Antibody variants against a bacterial HIT domain-containing protein

A glutamate on a strand, directly after a proline-containing loop, marked the site studied on this bacterial HIT domain-containing protein. The binder was an antibody Fv. All structures and effects on binding described here, however plausible, were computed and not measured.

Target sequence: MPYQYDDQNIFAKILRGEIPNQTVLETEHTLAFRDIAPKAPEHILVIPKGPYVALDHFCAEASDAEIVDFHRAVAEICKMIGAGPGDGGDGFRGITNAGENGVQEVPHYHLHILAGRPLGPMLLMR

Starting Fv: VH: QVQLQQSGPRLVRPSQTLSLTCAISGDSISKNFAYWSWIRQSPSRGLEWLGRTLYDGEFYNKYAVSVESRITVNPDTSRNQFTLQLNSVTPEDTALYYCARLPTFSAASDDSFYWGQGTLVTVSS VL: QSALTQPASVSGSPGQSITISCTGTSSDGRRLNYVHWYQQHPDKAPKVLLYEVSKRASGVSSRFSGSKSGNTASLTISGLQAEDQADYHCQSFRSISRLVFGGGTKLTVL

This is the structural model for those sequences.
């Protein structure tokens, strides 16, 4: 059951410049942009530029350079928005979804960074 | 046509509470992801952000550190307005006070900026 | 926490270009990508000119432009006109929840 990357997903199109995005940060291997249907006052999506479907795929197959770059970009984004508790921020939540039970809607690995209010319990009751 | 209309007393005695109201027309205070803010202006400090309320299913308040112990911003959905209360005022609180609807950090657009007319409040015995 | 740093005053003659700076600390620099600029005429509320560094509000002349480099955002007014005489304020964020204004700049048109 190896992952197969379908390059016709909306994040692949964003990476190719075919669909616009509200860019927050771009690095050599990473793109971060605002979610168009935000679930919190700040809602940023962080994606690798490489063709990885989900977190476990990215972790298993991305180069060390890609993995480091992605996580450095996350740190930079948290500093940009001032959400990190270590910088006096009120905190954030990072969420990634994989597969059907994770309710993954776009088959390109992405990390949600949500901030700007108390975010409630980990899961909705019911 | 969003309009913010301010009201409240123009003279407040030291140690009392300054209270101002901002009534909203053409928009709802329950608009998601808007900063319903209070800002004041004085010659010595320029524009100074005091605090705001934010609606996202509930109201969430945040205040400037300099006034955090004395300030409350109260939304009122039934009257479509929000109030400023600033306790224990001194003459240093004398300023022109504005309410405003301002954008959140990541969601600014041309339609995100609306200011009230301003209310000059003098704190004096 | 201190205001963002703006020059107290700038001046220029009609037809000239002027630039008003807005400088934060190193911790402010990343958030200046979201800086807004307001124009304020006497006895009026501030009015947005530019938002998010360089985006012009509706009805704002293309003579107004904005940029950012490092910890400094800049407002440039080209082809200076008498009606540009006003106070100018920058506004950014100390965090996603807390706003901060610059100290303000009085522009005089000679």
């Amino acid at each position: 059951m190896p992952y197969q990357y379908d390059d016709q997903n909306i994040f692949a199109k964003i990476l190719r410049g075919e669909i616009p995005n509200q860019t927050v940060l771009e690095t050599e291997h990473t793109l971060a942009f605002r979610d168009i249907a935000p679930k919190a006052p700040e809602h940023i999506l962080v994606i690798p530029k490489g063709p990885y479907v989900a977190l476990d795929h990215f972790c298993a197959e991305a180069s060390d350079a890609e993995i480091v770059d992605f996580h450095r970009a996350v740190a930079e984004i948290c500093k940009m928005i001032g959400a990190g508790p270590g910088d006096g921020g009120d905190g954030f939540r990072g969420i990634t979804n994989a597969g059907e039970n994770g309710v993954q809607e776009v088959p390109h690995y992405h990390l949600h960074i949500l901030a700007g209010r108390p975010l409630g319990p980990m899961l909705l009751m019911r | 046509q969003v309009q913010l209309q301010q009201s409240g007393p123009r003279l407040v005695r030291p140690s009392q509470t300054l209270s101002l109201t901002c009534a909203i027309s053409g928009d709802s205070i329950s608009k998601n992801f808007a900063y319903w803010s209070w800002i004041r202006q004085s010659p010595s400090r320029g524009l100074e952000w005091l605090g705001r309320t934010l609606y996202d299913g509930e109201f969430y308040n945040k205040y400037a550190v300099s006034v955090e112990s004395r300030i409350t911003v109260n939304p009122d959905t039934s009257r479509n307005q929000f109030t400023l209360q600033l306790n224990s005022v001194t003459p240093e609180d004398t300023a022109l006070y504005y309410c405003a609807r301002l954008p959140t950090f990541s969601a600014a657009s041309d339609d995100s900026f609306y200011w009230g007319q301003g209310t000059l409040v003098t704190v004096s015995s | 926490q201190s205001a963002l740093t703006q020059p107290a005053s700038v001046s220029g003659s009609p037809g000239q270009s002027i630039t008003i700076s807005c400088t934060g600390t190193s911790s402010d620099g990343r958030r200046l990508n979201y800086v807004h600029w307001y124009q304020q005429h006497p006895d009026k509320a501030p009015k947005v000119l530019l938002y998010e560094v360089s985006k012009r509000a509706s009805g704002v002349s293309s003579r107004f432009s904005g940029s950012k480099s490092g910890n400094t955002a800049s407002l440039t007014i080209s082809g200076l006109q008498a009606e540009d005489q006003a106070d100018y304020h920058c506004q950014s964020f100390r965090s996603i929840s807390r706003l901060v204004f610059g100290g303000g700049t009085k522009l005089t048109v000679l």

The prefixes H: and L: denote the binder's heavy and light chains, and target residues carry no prefix. Numbering is sequential along each chain and follows no antibody scheme.

In the starting model, that glutamate, E42, was hydrogen bonded to H:F105 and H:S106 of CDR-H3. H:F33 and H:L54 rested against the preceding loop, while H:D56 and H:K62 formed salt bridges with R117 and D90, respectively. CDR-L1 lay along the helix bearing E76, K79 and M80. Each trial was made on, and compared with, the best design up to that point, called the current lead.

1. L:I96R, in CDR-L3, scored below the starting design. The isoleucine had packed against E42, I81, A115 and G116, and its backbone had hydrogen bonded to that of I81. The arginine variant could not be placed reliably. In this background, a long, charged side chain may have been a poor substitute for that compact packing, and the starting design remained the current lead.

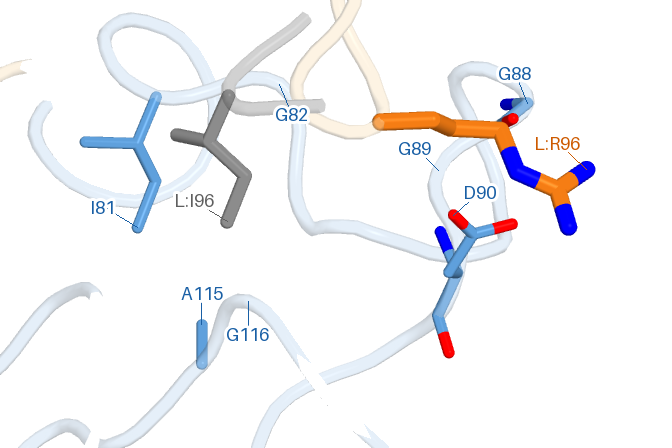
L:I96R laid onto the earlier pose near I81, D90, A115 and G116, with the old side chain gray, the new one orange and target residues blue. In every panel, a dashed line is a polar contact in that particular model; the text follows the consensus of the predictions, so the two can differ.

2. H:S106A, in CDR-H3, was predicted to be deleterious. The serine had touched R34, made backbone hydrogen bonds to R34 and E42, and bonded to E42 through its side chain. No dependable pose emerged for the variant, but alanine differs only in lacking the hydroxyl, which pointed to the bond with E42 as the likely loss. Serine was retained.

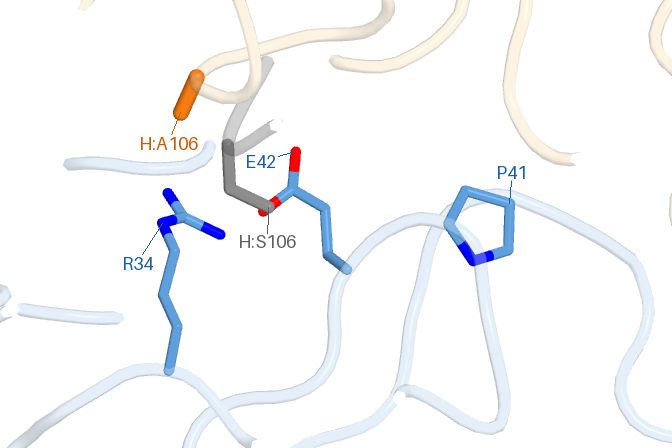
H:S106A beside target residues R34, P41 and E42.

3. With L:Y34F, in CDR-L1, the modelled interaction became stronger. Tyrosine had leaned on R34, whereas phenylalanine lay against V24 and M80. Removing the hydroxyl probably suited the ring to these nonpolar neighbours. Although H:F105 lost its packing with E42, and L:I96 its backbone bond with I81, the variant became the current lead.

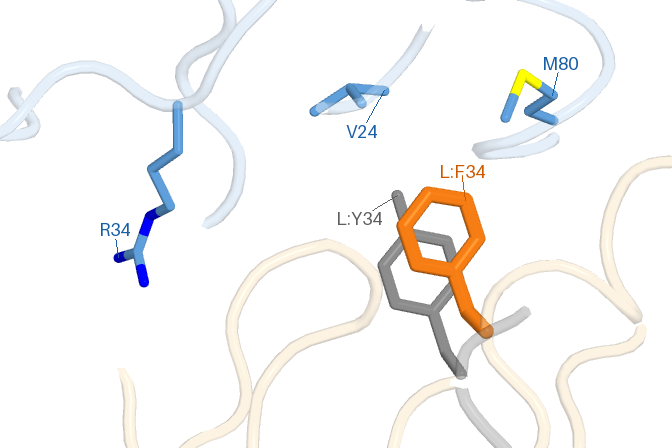
L:Y34F with V24, R34 and M80 of the target.

4. L:S95D, in CDR-L3, underperformed the current lead in silico and was dropped. Both serine and aspartate only grazed I81 and G82, so the local contacts offered little explanation. Elsewhere, H:F105 regained contact with E42, but L:R31 lost its hold on M80 and the K79 backbone, and L:F34 left V24. The cost may therefore have arisen indirectly, in CDR-L1.

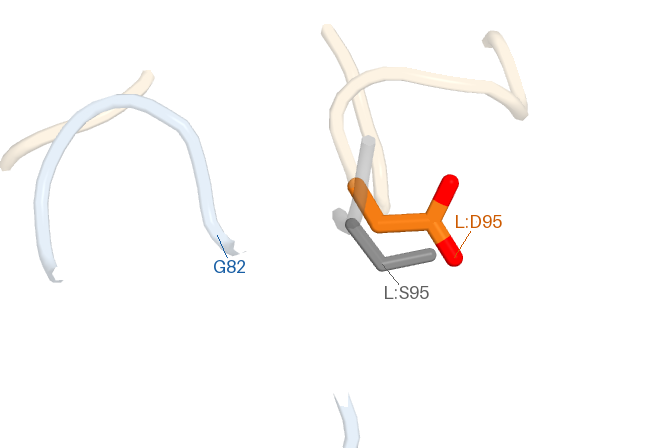
L:S95D next to target residue G82.

5. The pair H:D56N/L:F34Y scored far below the current lead. H:D56, in CDR-H2, had packed against R117 and formed a salt bridge with it, while L:F34 had contacted V24 and M80. The variant's position on the target was uncertain. Asparagine removed the charge needed for the bridge, and tyrosine reversed the favorable mutation of trial 3. Both plausibly contributed, in unknown shares, and neither was kept.

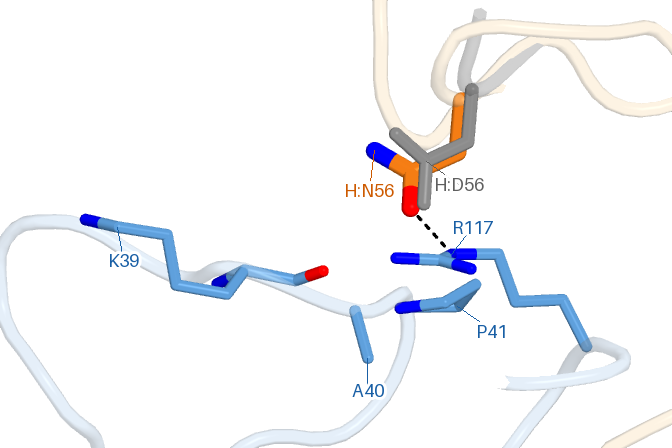
H:D56N with R117 and the target loop from K39 to P41.

6. H:S106G made the antibody much less likely to bind, by the model. In the current lead, serine had engaged E42 through both backbone and side chain; the glycine variant gave no trustworthy arrangement. Like alanine, glycine lacks the hydroxyl, and its extra backbone freedom may also have loosened CDR-H3. Serine again stayed.

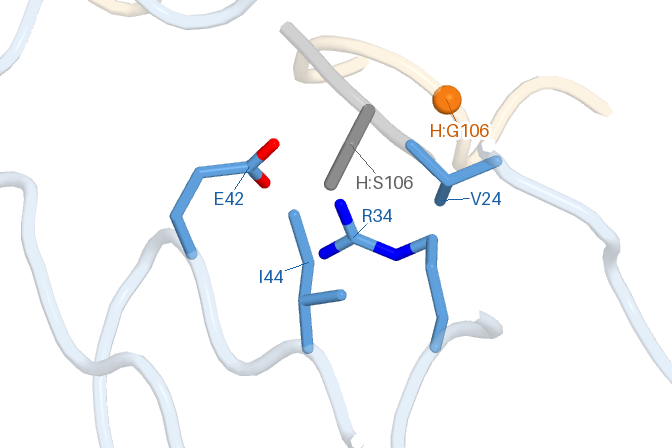
H:S106G among target residues V24, R34, E42 and I44.

7. H:D56Y was predicted to be strongly deleterious and was set aside. The mutation replaced the acidic partner of R117 with a bulky, neutral ring, and the resulting complex was too uncertain for its contacts to be read. As a single mutation, it implicated this position more directly than trial 5 had, although lost charge and added size could not be separated.

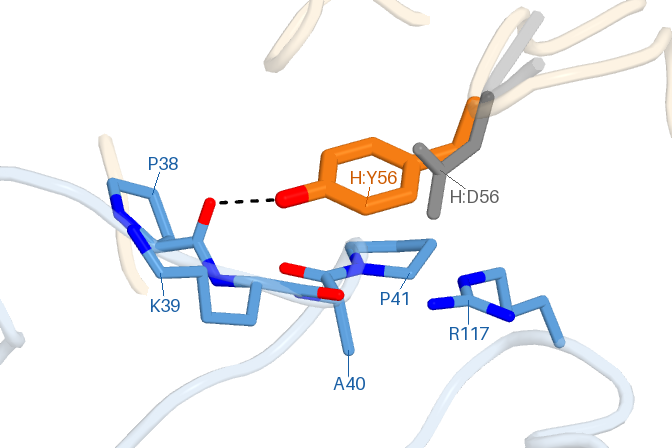
H:D56Y near R117 and target residues P38 to P41.

8. H:A108Y, in CDR-H3, was predicted to be neutral. Alanine had scarcely reached Q22, whereas tyrosine packed against both Q22 and R34, and H:F105 recovered its contact with E42. The added packing brought no evident benefit, showing that more contact need not mean a better prediction. The current lead kept its alanine.

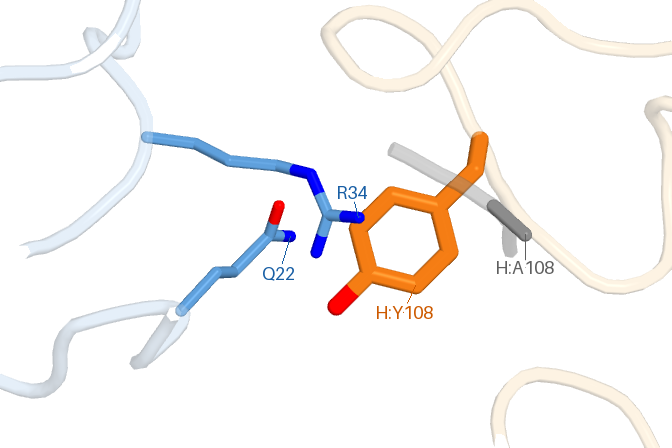
H:A108Y alongside Q22 and R34 of the target.

9. H:F105I outperformed the current lead in silico and was carried forward. Phenylalanine had rested on M80 and I81. Isoleucine preserved the backbone hydrogen bond to E42 and packed against E42 and I81, while L:F34 gained a contact with I81. The smaller, branched side chain may have fitted better between strand and helix, leaving room for the light-chain ring.

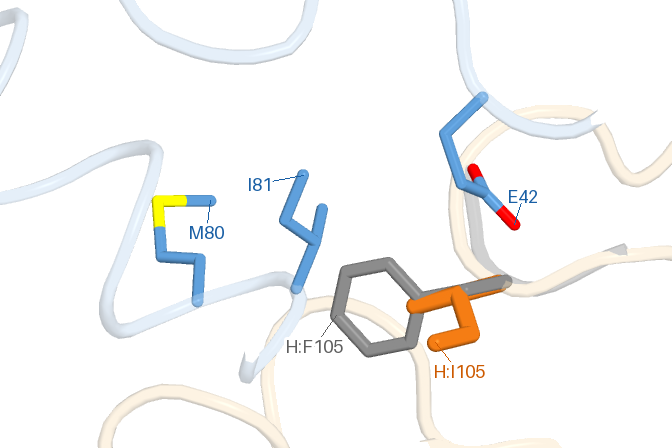
H:F105I with target residues E42, M80 and I81.

10. The modelled interaction weakened with H:D56E/H:T104V. Glutamate preserved the packing and salt bridge with R117. In CDR-H3, threonine had touched P41 and hydrogen bonded to its backbone, whereas valine, similar in shape but without a hydroxyl, only packed against P41 and E42. The missing bond was a plausible cause, but a penalty from the longer acid could not be excluded. Both mutations were discarded.

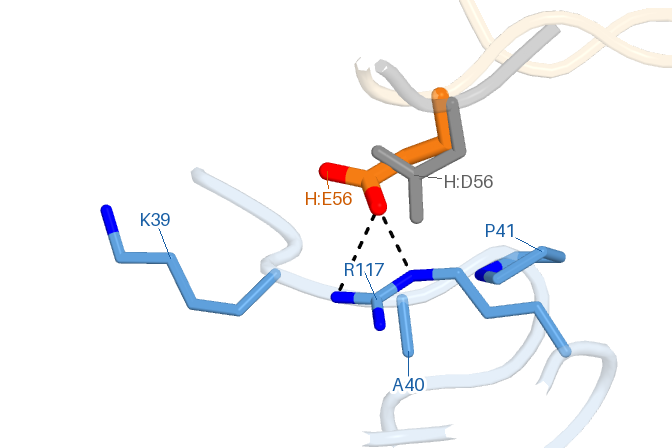
H:D56E shown with K39, A40, P41 and R117 of the target.

11. L:R30G, in CDR-L1, scored about level with the current lead. Arginine had lain across E76, K79 and M80 and formed a salt bridge with E76, while glycine merely brushed E76 and M80. The contacts did not explain why so much could be removed without cost, although salt bridges open to water often contribute little net stability. The mutation was not adopted.

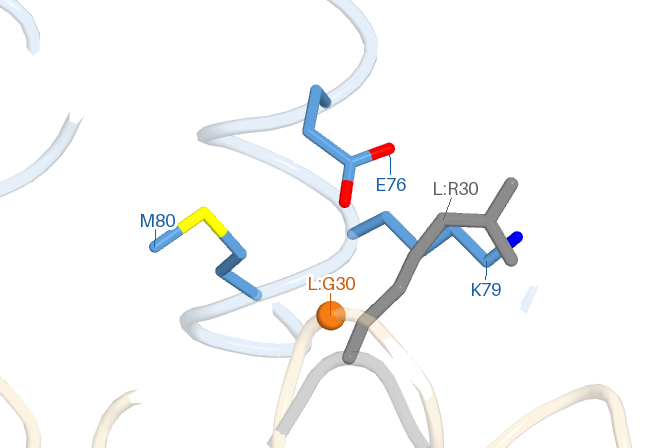
L:R30G by the target's helical residues E76, K79 and M80.

12. L:S95G left the modelled interaction essentially unchanged. By this stage, serine made only glancing contact with G82 and the stretch from D87 to G89. Glycine kept a faint contact with G82, and L:I96 came to rest against D90. The serine side chain thus appeared to contribute little, even though aspartate had been unfavorable here. The current lead stood.

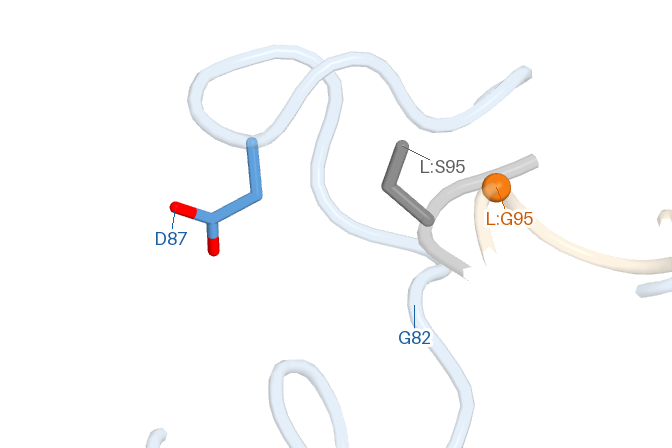
L:S95G near target residues G82 and D87.

13. H:A107R/L:I96R was predicted to be beneficial and became the current lead. H:A107 had packed only against R34; the arginine also reached P38 and hydrogen bonded to the backbones of D35 and H43, despite the nearby positive charge of R34. L:I96, by now only skimming G88, G89 and D90, gave way to an arginine that formed a salt bridge with D90. In addition, H:T104 gained a hydrogen bond to E42, and the H:A108 backbone one to R34. Neither mutation could be credited separately. L:I96R had been unfavorable alone in trial 1, so either the isoleucine now had less packing to lose or H:A107R outweighed a continuing cost.

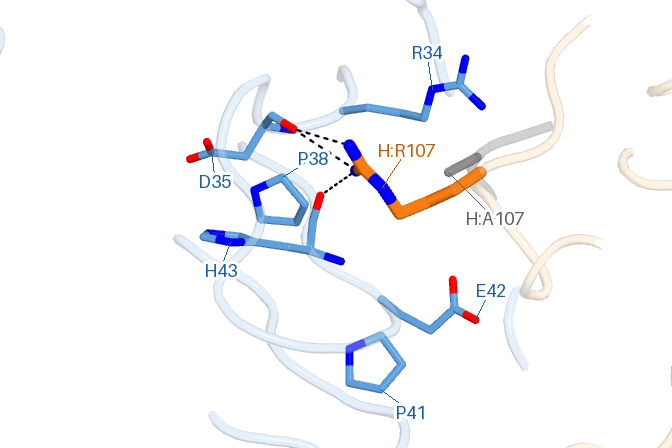
H:A107R amid R34, D35, P38, E42 and H43 of the target.

14. H:T104Y greatly underperformed the current lead in silico. Threonine had hydrogen bonded to E42 and the P41 backbone, whereas tyrosine retained only the packing against P41. H:F33 also lost contact with A40 and P41, although L:S95 gained one with G88. The large ring probably could not position its hydroxyl as threonine had, and may have crowded the target loop. Threonine was kept.

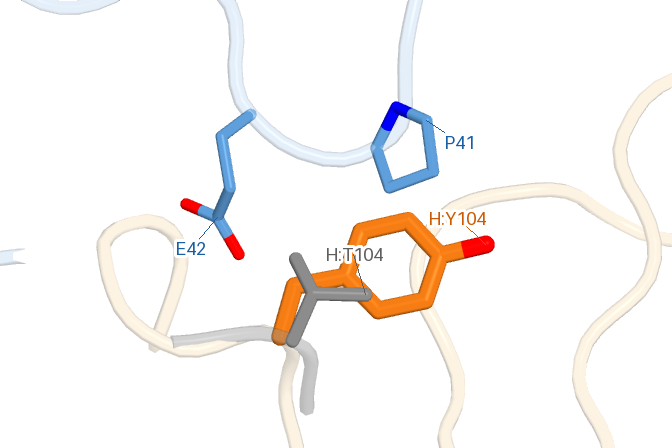
H:T104Y beside target residues P41 and E42.

15. By the model, H:F33W in CDR-H1 made binding less likely. Phenylalanine had covered P38, A40 and P41. Tryptophan kept these contacts and added K39, while L:S95 gained packing against G88. No lost contact accounted for the result, though the larger ring may have fitted the loop less comfortably. The mutation was not carried forward.

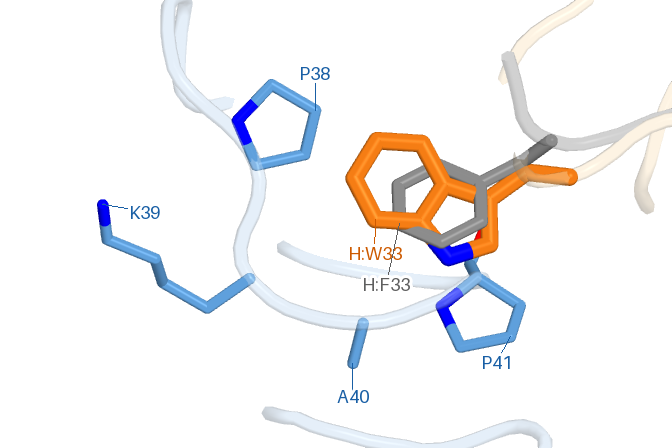
H:F33W against the target loop from P38 to P41.

16. With H:D56R, the modelled interaction became much weaker, and aspartate was retained. Arginine still packed against R117, but the salt bridge was replaced by two positive charges in close proximity. Repulsion was a likely contributor. Together with the asparagine, tyrosine and glutamate variants, this suggested a preference for a short, acidic side chain, although asparagine and glutamate had been tested only alongside other mutations.

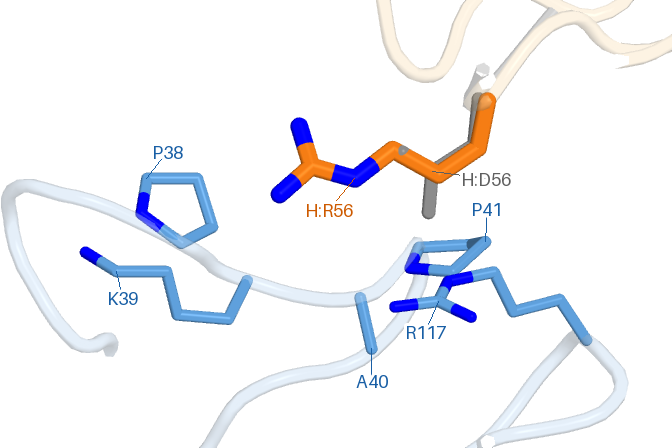
H:D56R with R117 and the target segment from P38 to P41.

The best design overall was that of trial 13, which carried H:F105I/H:A107R/L:Y34F/L:I96R. It scored far above the starting antibody, and its interface was predicted with confidence.

Final Fv: VH: QVQLQQSGPRLVRPSQTLSLTCAISGDSISKNFAYWSWIRQSPSRGLEWLGRTLYDGEFYNKYAVSVESRITVNPDTSRNQFTLQLNSVTPEDTALYYCARLPTISRASDDSFYWGQGTLVTVSS VL: QSALTQPASVSGSPGQSITISCTGTSSDGRRLNFVHWYQQHPDKAPKVLLYEVSKRASGVSSRFSGSKSGNTASLTISGLQAEDQADYHCQSFRSRSRLVFGGGTKLTVL

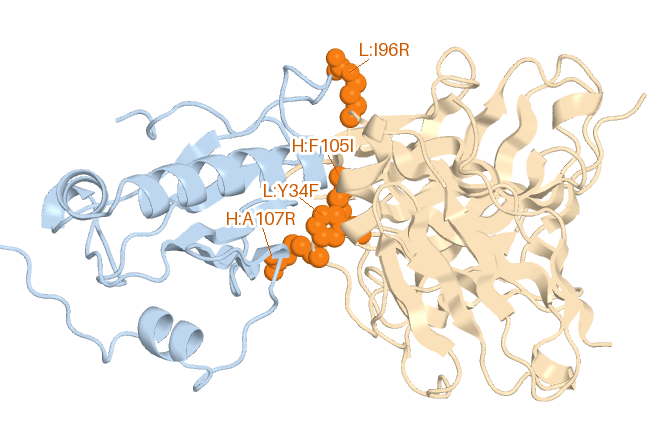
The whole final complex, with the target pale blue, the binder pale orange and the side chains that differ from the start as orange spheres.

The predictions favored an interface centred on CDR-H3 and E42. Small hydroxyl-bearing side chains, H:T104 and H:S106, supplied hydrogen bonds to that glutamate and, for the threonine, to the P41 backbone. Beside them, nonpolar residues suited the helix, with H:I105 against I81 and L:F34 against M80 and I81. Over the loop from P38 to P41, H:F33 was preferred to a larger ring. Among charged residues, the model favored H:D56 opposite R117 and, as a pair, H:R107 reaching the D35 and H43 backbones with L:R96 joining H:K62 at D90.

The changes to avoid, according to the same predictions, were removing the hydroxyl of H:S106, enlarging H:T104 or H:F33, giving up the negative charge of H:D56, restoring the hydroxyl on L:F34 and placing aspartate at L:S95. Adding a ring at H:A108, or trimming L:R30 or L:S95 to glycine, made little computed difference, suggesting that well-matched chemistry mattered more to this target than the sheer extent of contact.